The starting design was an 81-residue minibinder made of two helices joined by a short loop. It lay along a helical target, the small subunit of exodeoxyribonuclease 7 from Mesoaciditogaceae.

Target sequence: MEEKKIDEMSFEEAYTALEETLNSMEKQDIPLEESMQLFKKGVALYRRCKVLIDSASLSVKEVLGDLEKEMEENDDLGR

Starting binder: SDEEILKIIIRFFRVLVKDIPKYLKELRRIKKRIKKGRSSAKELRRYRKYVIKALEGLKERLDAVFDAALEAAEKLFEKLK

In silico complex, binder last:
Amino acid sequence: MEEKKIDEMSFEEAYTALEETLNSMEKQDIPLEESMQLFKKGVALYRRCKVLIDSASLSVKEVLGDLEKEMEENDDLGR
Amino acid sequence: SDEEILKIIIRFFRVLVKDIPKYLKELRRIKKRIKKGRSSAKELRRYRKYVIKALEGLKERLDAVFDAALEAAEKLFEKLK
């Protein structure tokens, strides 16, 4: 059918597709309507990249928070 | 003009493409520090504070660039209507 669903893309897939979309937008003599369609695709790809990065960022913050909490309990007892 | 608006959109997308790898590189660096370190609670608390600040700053930059690109696109969409 169409291209792979964006919601199913890995970060590398979405980032590569985003770069390709940007390269297409930079071609000379692109009709304005086509540029708008490419921009819409780019927005969707960027949002996919952002979702994956934000999810990874949250996971890192949560792991650090859990470790800090565990270690604080030990340090407080160690007067 | 339409051409000027298109150039603005392309420029903002170039910034987005450049900024995404910076965010990812920082995440990888943080992951390495977690895996390596069995730090004291005090050191981990200081590190976590740094991590939150760094990631929030990068996120805010990405959001600002994205909002600017959307604003430029809205001007273009309105003209095509």

The binder's first helix set Phe13, Val17 and Ile20 against a largely hydrophobic stretch of the target, while its second added Phe66, Phe77 and salt bridges from Arg48 and Asp63. All structures and binding effects here were computed, not measured. Each design was built on, and compared with, the best so far, called the template. Changes were always made to the binder.

## Design 1: position 63

Asp63, a second-helix residue that formed a salt bridge with the target's Lys50, was changed to Thr. The variant was predicted to bind about as well as the template, which stayed in place. Thr63 only grazed Lys50, while the binder's Lys31 gained a contact with the target's Val60. The salt bridge was apparently dispensable, or its loss was offset.

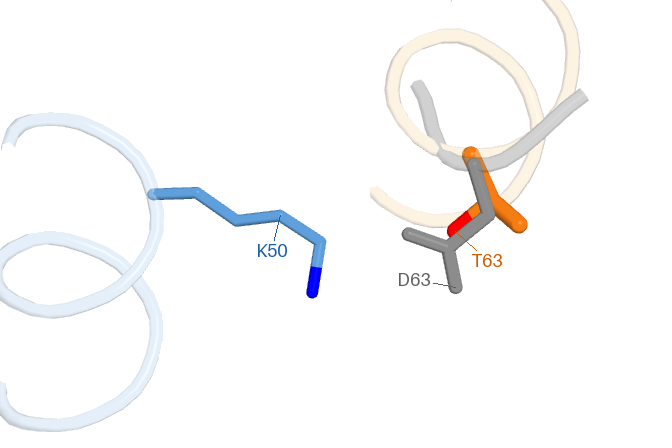
Asp63 to Thr near the target's Lys50, with the old side chain in gray, the new one in orange and the target in blue. Here and below, any dashes link polar atoms that lie close in one sampled model; some don't hold up in repeat predictions, and the text doesn't count them.

## Design 2: positions 14 and 41

Arg14 went to Glu and Ala41 to Leu. The arginine had leaned on the target's Leu22 and paired with Glu26, and the alanine had touched Met71. This variant was expected to lose affinity, and it could not be placed reliably on the target. Facing one glutamate with another may have caused repulsion, though the bulkier leucine could also have been responsible.

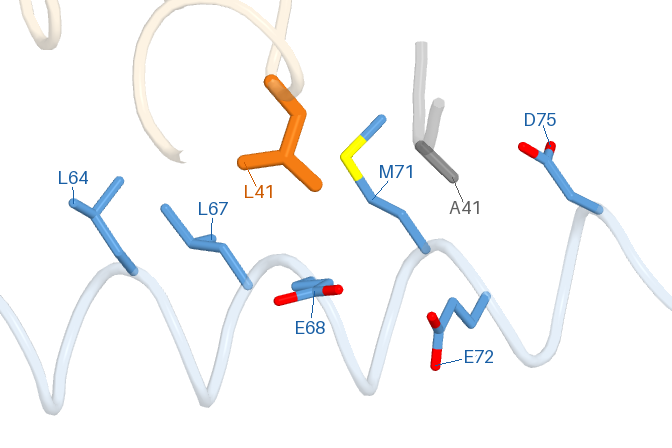
Ala41 to Leu, overlaid on the earlier pose near the target's Leu67, Glu68, Met71 and Glu72.

## Design 3: position 20

Ile20, nestled among the target's Phe11, Tyr46, Cys49 and Ile53, became Tyr. The prediction came out worse than for the template, with no dependable binding pose. A long aromatic side chain with a polar tip probably fitted this hydrophobic pocket poorly.

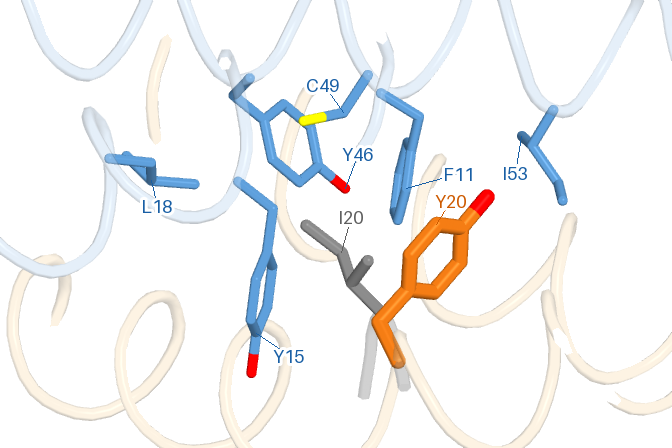
Ile20 to Tyr among the target's Phe11, Tyr46, Cys49 and Ile53.

## Design 4: positions 13, 23, 45 and 77

This design combined Phe13 to Tyr, Tyr23 to Met, Arg45 to Tyr and Phe77 to Gln. Phe13 had sat among the target's Leu18, Leu22, Phe39, Gly42 and Val43. Tyr23 had touched Ile53, Phe77 had covered Met36 and Lys40, and Arg45 had no steady partner.

The combination was predicted to perform worse than the template, and its pose was uncertain. Adding polar groups at two hydrophobic contacts was a plausible cause, but no single change could be blamed.

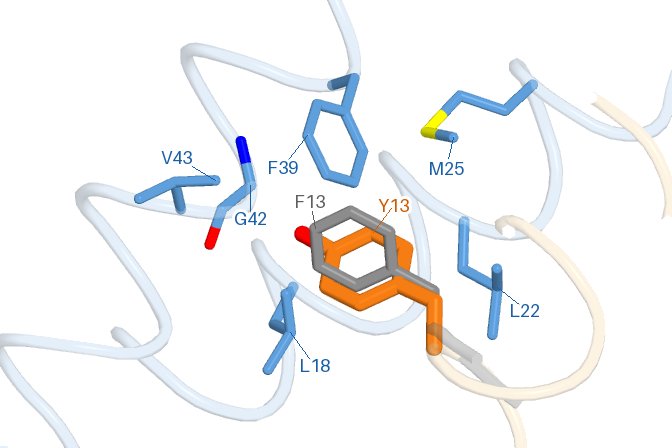
Phe13 to Tyr beside the target's Leu18, Leu22, Phe39 and Val43.

## Design 5: position 23

Tyr23, which rested on the target's Ile53 from the first helix, was changed to Leu. Predicted affinity was lower, and no clear pose emerged. Hydrophobicity alone seemed insufficient here, perhaps because leucine lacks tyrosine's reach and its hydroxyl.

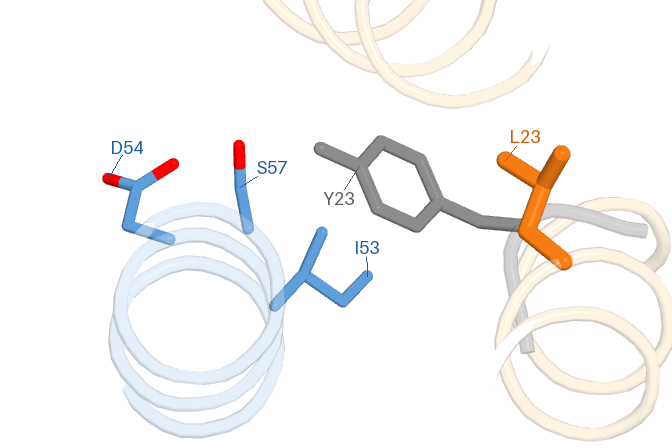
Tyr23 to Leu near the target's Ile53, Asp54 and Ser57.

## Design 6: positions 13, 20, 47 and 77

Phe13 went to Leu, Ile20 to Val, Tyr47 to Asn and Phe77 to Leu. Tyr47 had made no lasting contact, but the others had packed around the target's Phe39, Tyr46 and Met36, respectively. The variant was predicted to bind worse and had no trustworthy pose. Shrinking several hydrophobic side chains together may have left the interface underfilled.

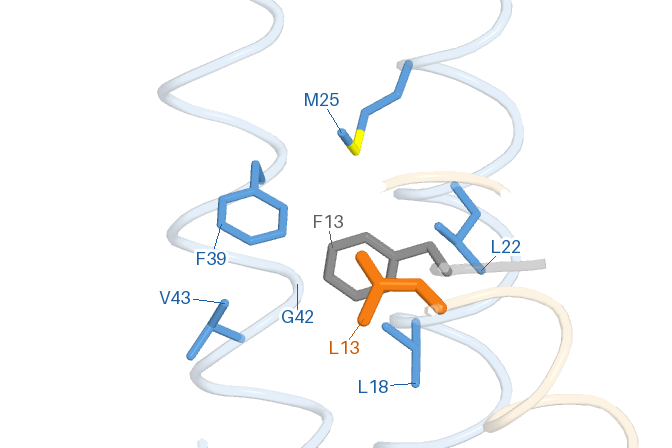
Phe13 to Leu beside the target's Leu18, Leu22, Phe39 and Val43.

## Design 7: positions 69 and 70

In the second helix, Ala69 became Leu and Leu70 became Ile. Both had brushed the target's Phe39, and Leu70 had also skimmed Val43 and Arg47. The pair was expected to gain a great deal of affinity, and this design became the template.

Ile70 packed against the target's Val43, whereas Leu69 held no steady contact. Farther away, the binder's Lys31 reached the target's Val60, and its Glu56 formed a salt bridge with Lys61. The binder may have seated better along its whole length, though the two changes were never separated.

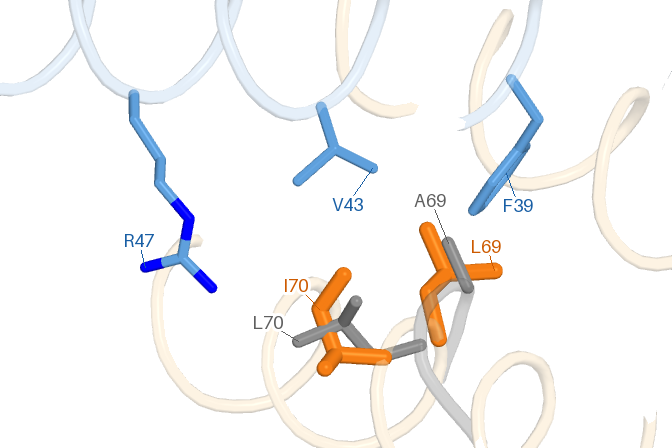
Leu70 to Ile and Ala69 to Leu near the target's Phe39, Val43 and Arg47.

## Design 8: position 39

Ser39, a loop residue only just touching the target's Met71, was changed to Ala. The computed result was far worse than the template's. Ala39 had no regular partner, the binder's Ile20 lost the target's Tyr15, and its Phe77 picked up Leu32 and Ser35. The local contacts did not explain so large a drop. Serine may have helped cap the start of the second helix.

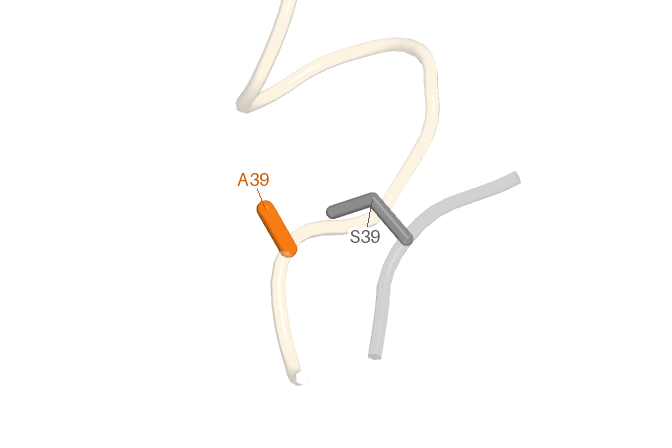
Ser39 to Ala, with the old binder overlaid on the new pose and no target residue near enough to draw.

## Design 9: positions 13 and 41

Phe13 went to Tyr and Ala41 to Val. In this template Phe13 was surrounded by the target's Leu22, Met25, Phe39, Gly42, Val43 and Tyr46, while Ala41 still met Met71. This form was predicted to perform far worse and lacked a reliable pose. Burying a hydroxyl could have been costly, as could crowding Met71 with a branched side chain.

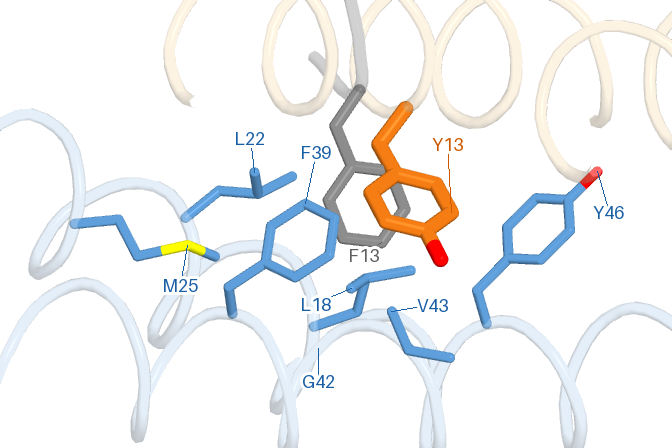
Phe13 to Tyr, overlaid on the earlier pose among the target's Leu22, Met25, Phe39 and Tyr46.

## Design 10: positions 13, 20, 23 and 48

The changes were Phe13 to Leu, Ile20 to Thr, Tyr23 to Gln and Arg48 to Gly. The first three positions had packed around the target's Phe39, Tyr46 and Ile53, and Arg48 had lain on Leu64 and paired with Glu68. Modelled affinity was far lower, with no convincing pose. The set gave up hydrophobic bulk and a charge pair, and put a flexible glycine in a helix, any of which may have hurt.

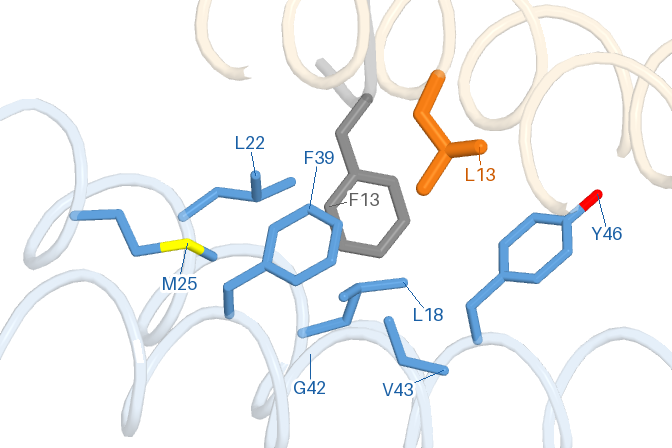
Phe13 to Leu, overlaid on the earlier pose among the target's Leu22, Met25, Phe39 and Tyr46.

## Design 11: positions 16 and 77

Leu16, which touched the target's Tyr46, became Ser. Phe77, which covered the target's Met36, Phe39 and Lys40, became Asp. The variant was predicted to bind far worse, and its placement was unresolved. Small polar residues were probably poor substitutes on these greasy surfaces, even with a lysine near the new aspartate.

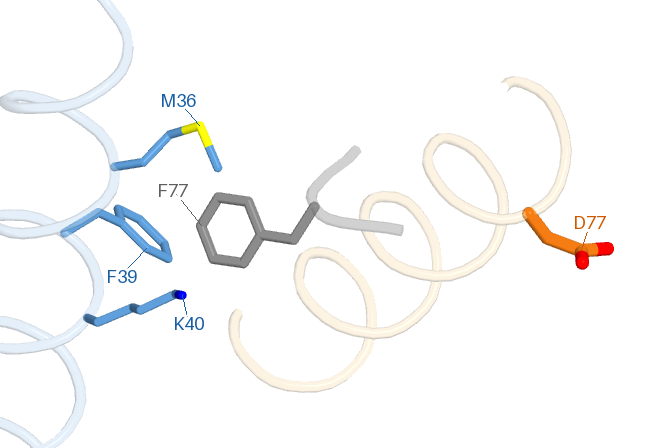
Phe77 to Asp, overlaid on the earlier pose beside the target's Met36, Phe39 and Lys40.

## Design 12: positions 17 and 51

Val17 went to Ala and Val51 to Pro. The former had packed against the target's Tyr15, Leu18 and Leu22, the latter against Leu64. A large loss of affinity was predicted.

Ala17 made only a backbone hydrogen bond to Tyr15, and Pro51 had no stable contact. The binder's Ile20 and Phe66 also lost the target's Tyr15 and Arg47, respectively, though new contacts appeared elsewhere. Lost packing and a proline-distorted helix were both likely contributors.

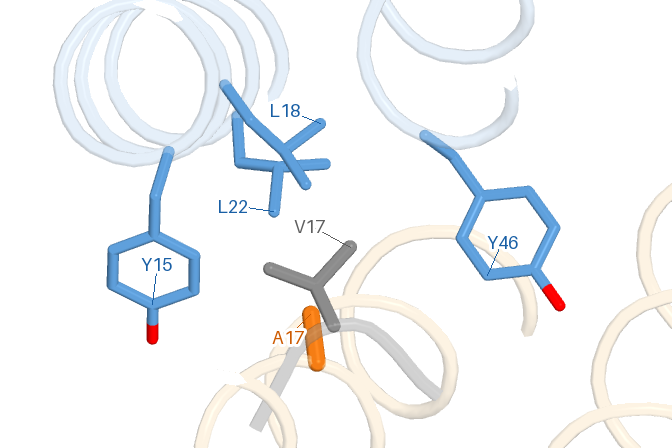
Val17 to Ala near the target's Tyr15, Leu18 and Leu22.

## Design 13: position 37

Gly37, a loop residue with no steady target contact, was changed to Val. The prediction came out better, and this design became the template. Val37 made no lasting contact either, so the interface offered no explanation. One possibility was that replacing glycine stiffened the link between the helices.

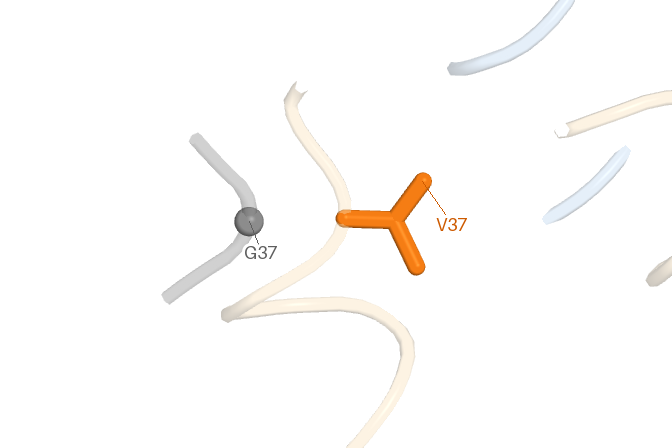
Gly37 to Val, with no target residue near enough to draw.

## Design 14: positions 45 and 51

In the second helix, Arg45 became Gln and Val51 became Leu. By now Arg45 formed salt bridges with the target's Glu68 and Glu72, while Val51 rested on Leu64. This form was predicted to perform far worse than the template.

Gln45 barely reached Glu68, and Leu51 did not hold Leu64. The binder's Leu44 picked up Leu64, but its Leu55 lost the target's Lys61. Removing a positive charge from an acidic patch probably hurt, and the altered packing may have too.

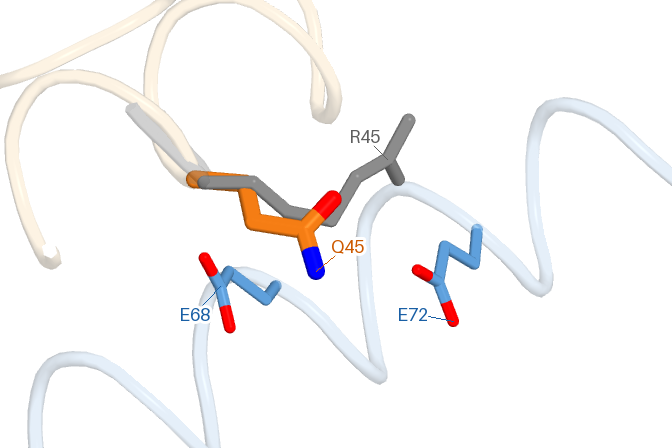
Arg45 to Gln beside the target's Glu68 and Glu72.

## Design 15: positions 13 and 41

Phe13 went to Val and Ala41 to Ser. Phe13 had filled the space between the target's Leu22, Phe39, Gly42, Val43 and Tyr46, and Ala41 had touched Met71 and Glu72. Predicted affinity was far lower.

Val13 kept only Leu22, and Ser41 scarcely met Met71. The binder's Ile9, Leu16 and Ile20 also lost contacts, while residues nearer the loop gained some. Valine was probably too small for the pocket, although serine's share was unknown.

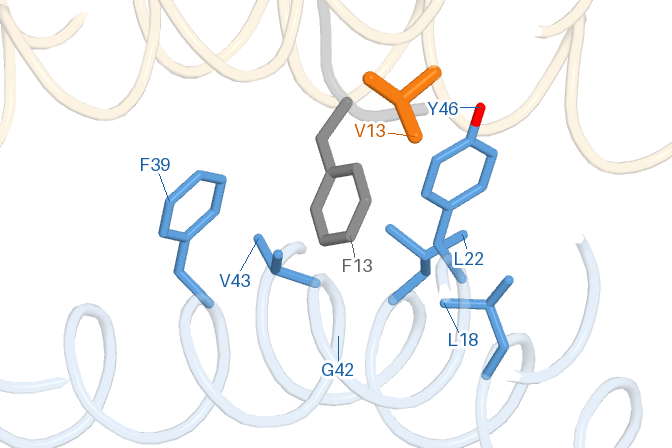
Phe13 to Val among the target's Leu22, Phe39, Val43 and Tyr46.

## Design 16: positions 44 and 52

Leu44, packed against the target's Leu67, Glu68 and Met71, became Ile. Ile52, which had no regular partner, became Asn. The variant was predicted to bind better and took over as the template. Ile44 kept the same neighbors, and Asn52 lightly touched the target's Lys61. These small differences left the gain unexplained, though a polar residue may have suited the spot beside the lysine.

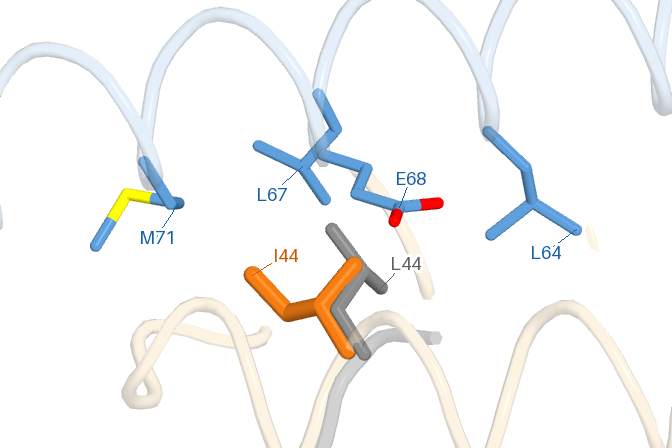
Leu44 to Ile near the target's Leu67, Glu68 and Met71.

## Design 17: positions 10, 17, 28 and 55

This design combined Ile10 to Met, Val17 to Lys, Arg28 to Asn and Leu55 to Arg. Ile10 had touched the target's Met25, Val17 its Tyr15, Leu18 and Leu22, and Leu55 its Val60 and Lys61. Arg28 had no steady contact.

The variant was expected to lose much of its affinity, and no credible pose was found. A lysine in a hydrophobic patch and an arginine beside the target's Lys61 were the likeliest culprits.

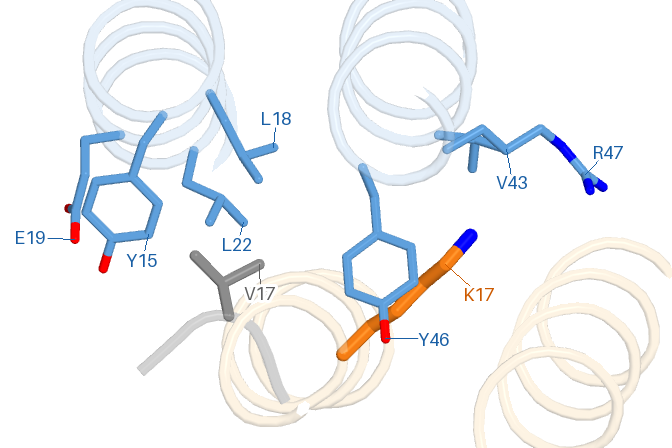
Val17 to Lys, overlaid on the earlier pose near the target's Tyr15, Leu18, Glu19 and Leu22.

## Design 18: positions 10 and 52

Ile10, resting on the target's Met25, went to Tyr, and Asn52, at the edge of Lys61, went to Glu. The computed result was worse than the template's.

Tyr10 kept Met25, added the target's Phe39 and hydrogen-bonded to Ser35. Glu52 packed against Lys61 without forming a salt bridge. The binder's Leu69, which had come to rest on Phe39, lost that contact. Tyrosine may have displaced it, but the contacts did not clearly account for the decline.

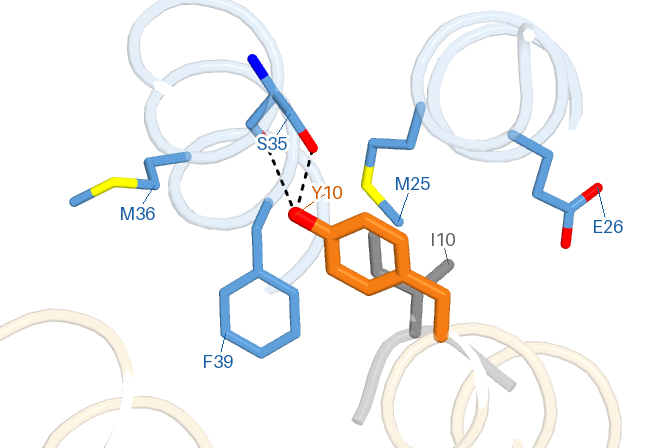
Ile10 to Tyr near the target's Met25, Ser35 and Phe39.

## Design 19: positions 21, 24, 27 and 62

Pro21 became Gly, Leu24 became Ala, Leu27 became Ile and Leu62 became Ile. Pro21 had touched the target's Tyr15, Leu24 its Phe11, and Leu27 its Ala56, Ser57 and Val60. Leu62 had only skimmed Tyr46 and Lys50. This form was predicted to perform better and became the template.

Gly21 hardly touched Tyr15, but Ala24 and Ile27 both reached the target's Ile53, and Ile62 packed on Lys50. The binder's Tyr23 gained a hydrogen bond to Asp54 and a contact with Ser57, and its Phe13 reached Met25. Removing a proline and some bulk may have let the first helix settle closer, though no change was tested alone.

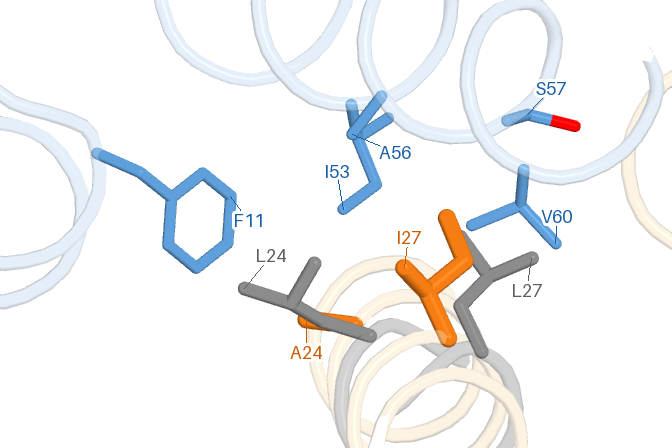
Leu27 to Ile and Leu24 to Ala near the target's Phe11, Ile53, Ala56 and Ser57.

## The final design

Design 19 was the best overall, carrying the changes from designs 7, 13 and 16 along with its own. It had a confidently modelled interface and was predicted to bind far better than the starting design.

Final binder: SDEEILKIIIRFFRVLVKDIGKYAKEIRRIKKRIKKVRSSAKEIRRYRKYVNKALEGLKERIDAVFDALIEAAEKLFEKLK

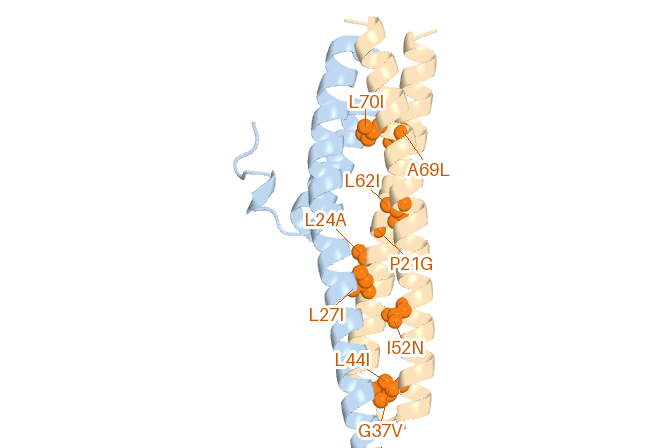
The final complex, with the target in pale blue, the binder in pale orange and side chains that differ from the start as orange spheres.

## What this target wants

The predictions favored a long hydrophobic interface. On the binder's first helix, that meant Phe13 in the pocket between the target's Leu22 and Phe39, Val17 by Tyr15, and Leu16 and Ile20 by Tyr46. Tyr23 both packed on the target's Ile53 and hydrogen-bonded to Asp54 and Ser57. On the second helix, Phe66, Ile70 and Phe77 covered the target's surface from Met36 to Arg47, and Val51 met Leu64.

Around that core, the predictions favored arginines at binder positions 14, 45 and 48 facing the target's glutamates, alanine at 41, and Ser39 and Val37 in the loop. The salt bridge from Asp63 appeared optional.

They disfavored tyrosine at position 20, leucine at 23 and alanine at 39, each tested alone. Designs that replaced Phe13, put polar residues on hydrophobic patches, brought like charges together or added a proline to a helix also fared worse, though always with other changes present.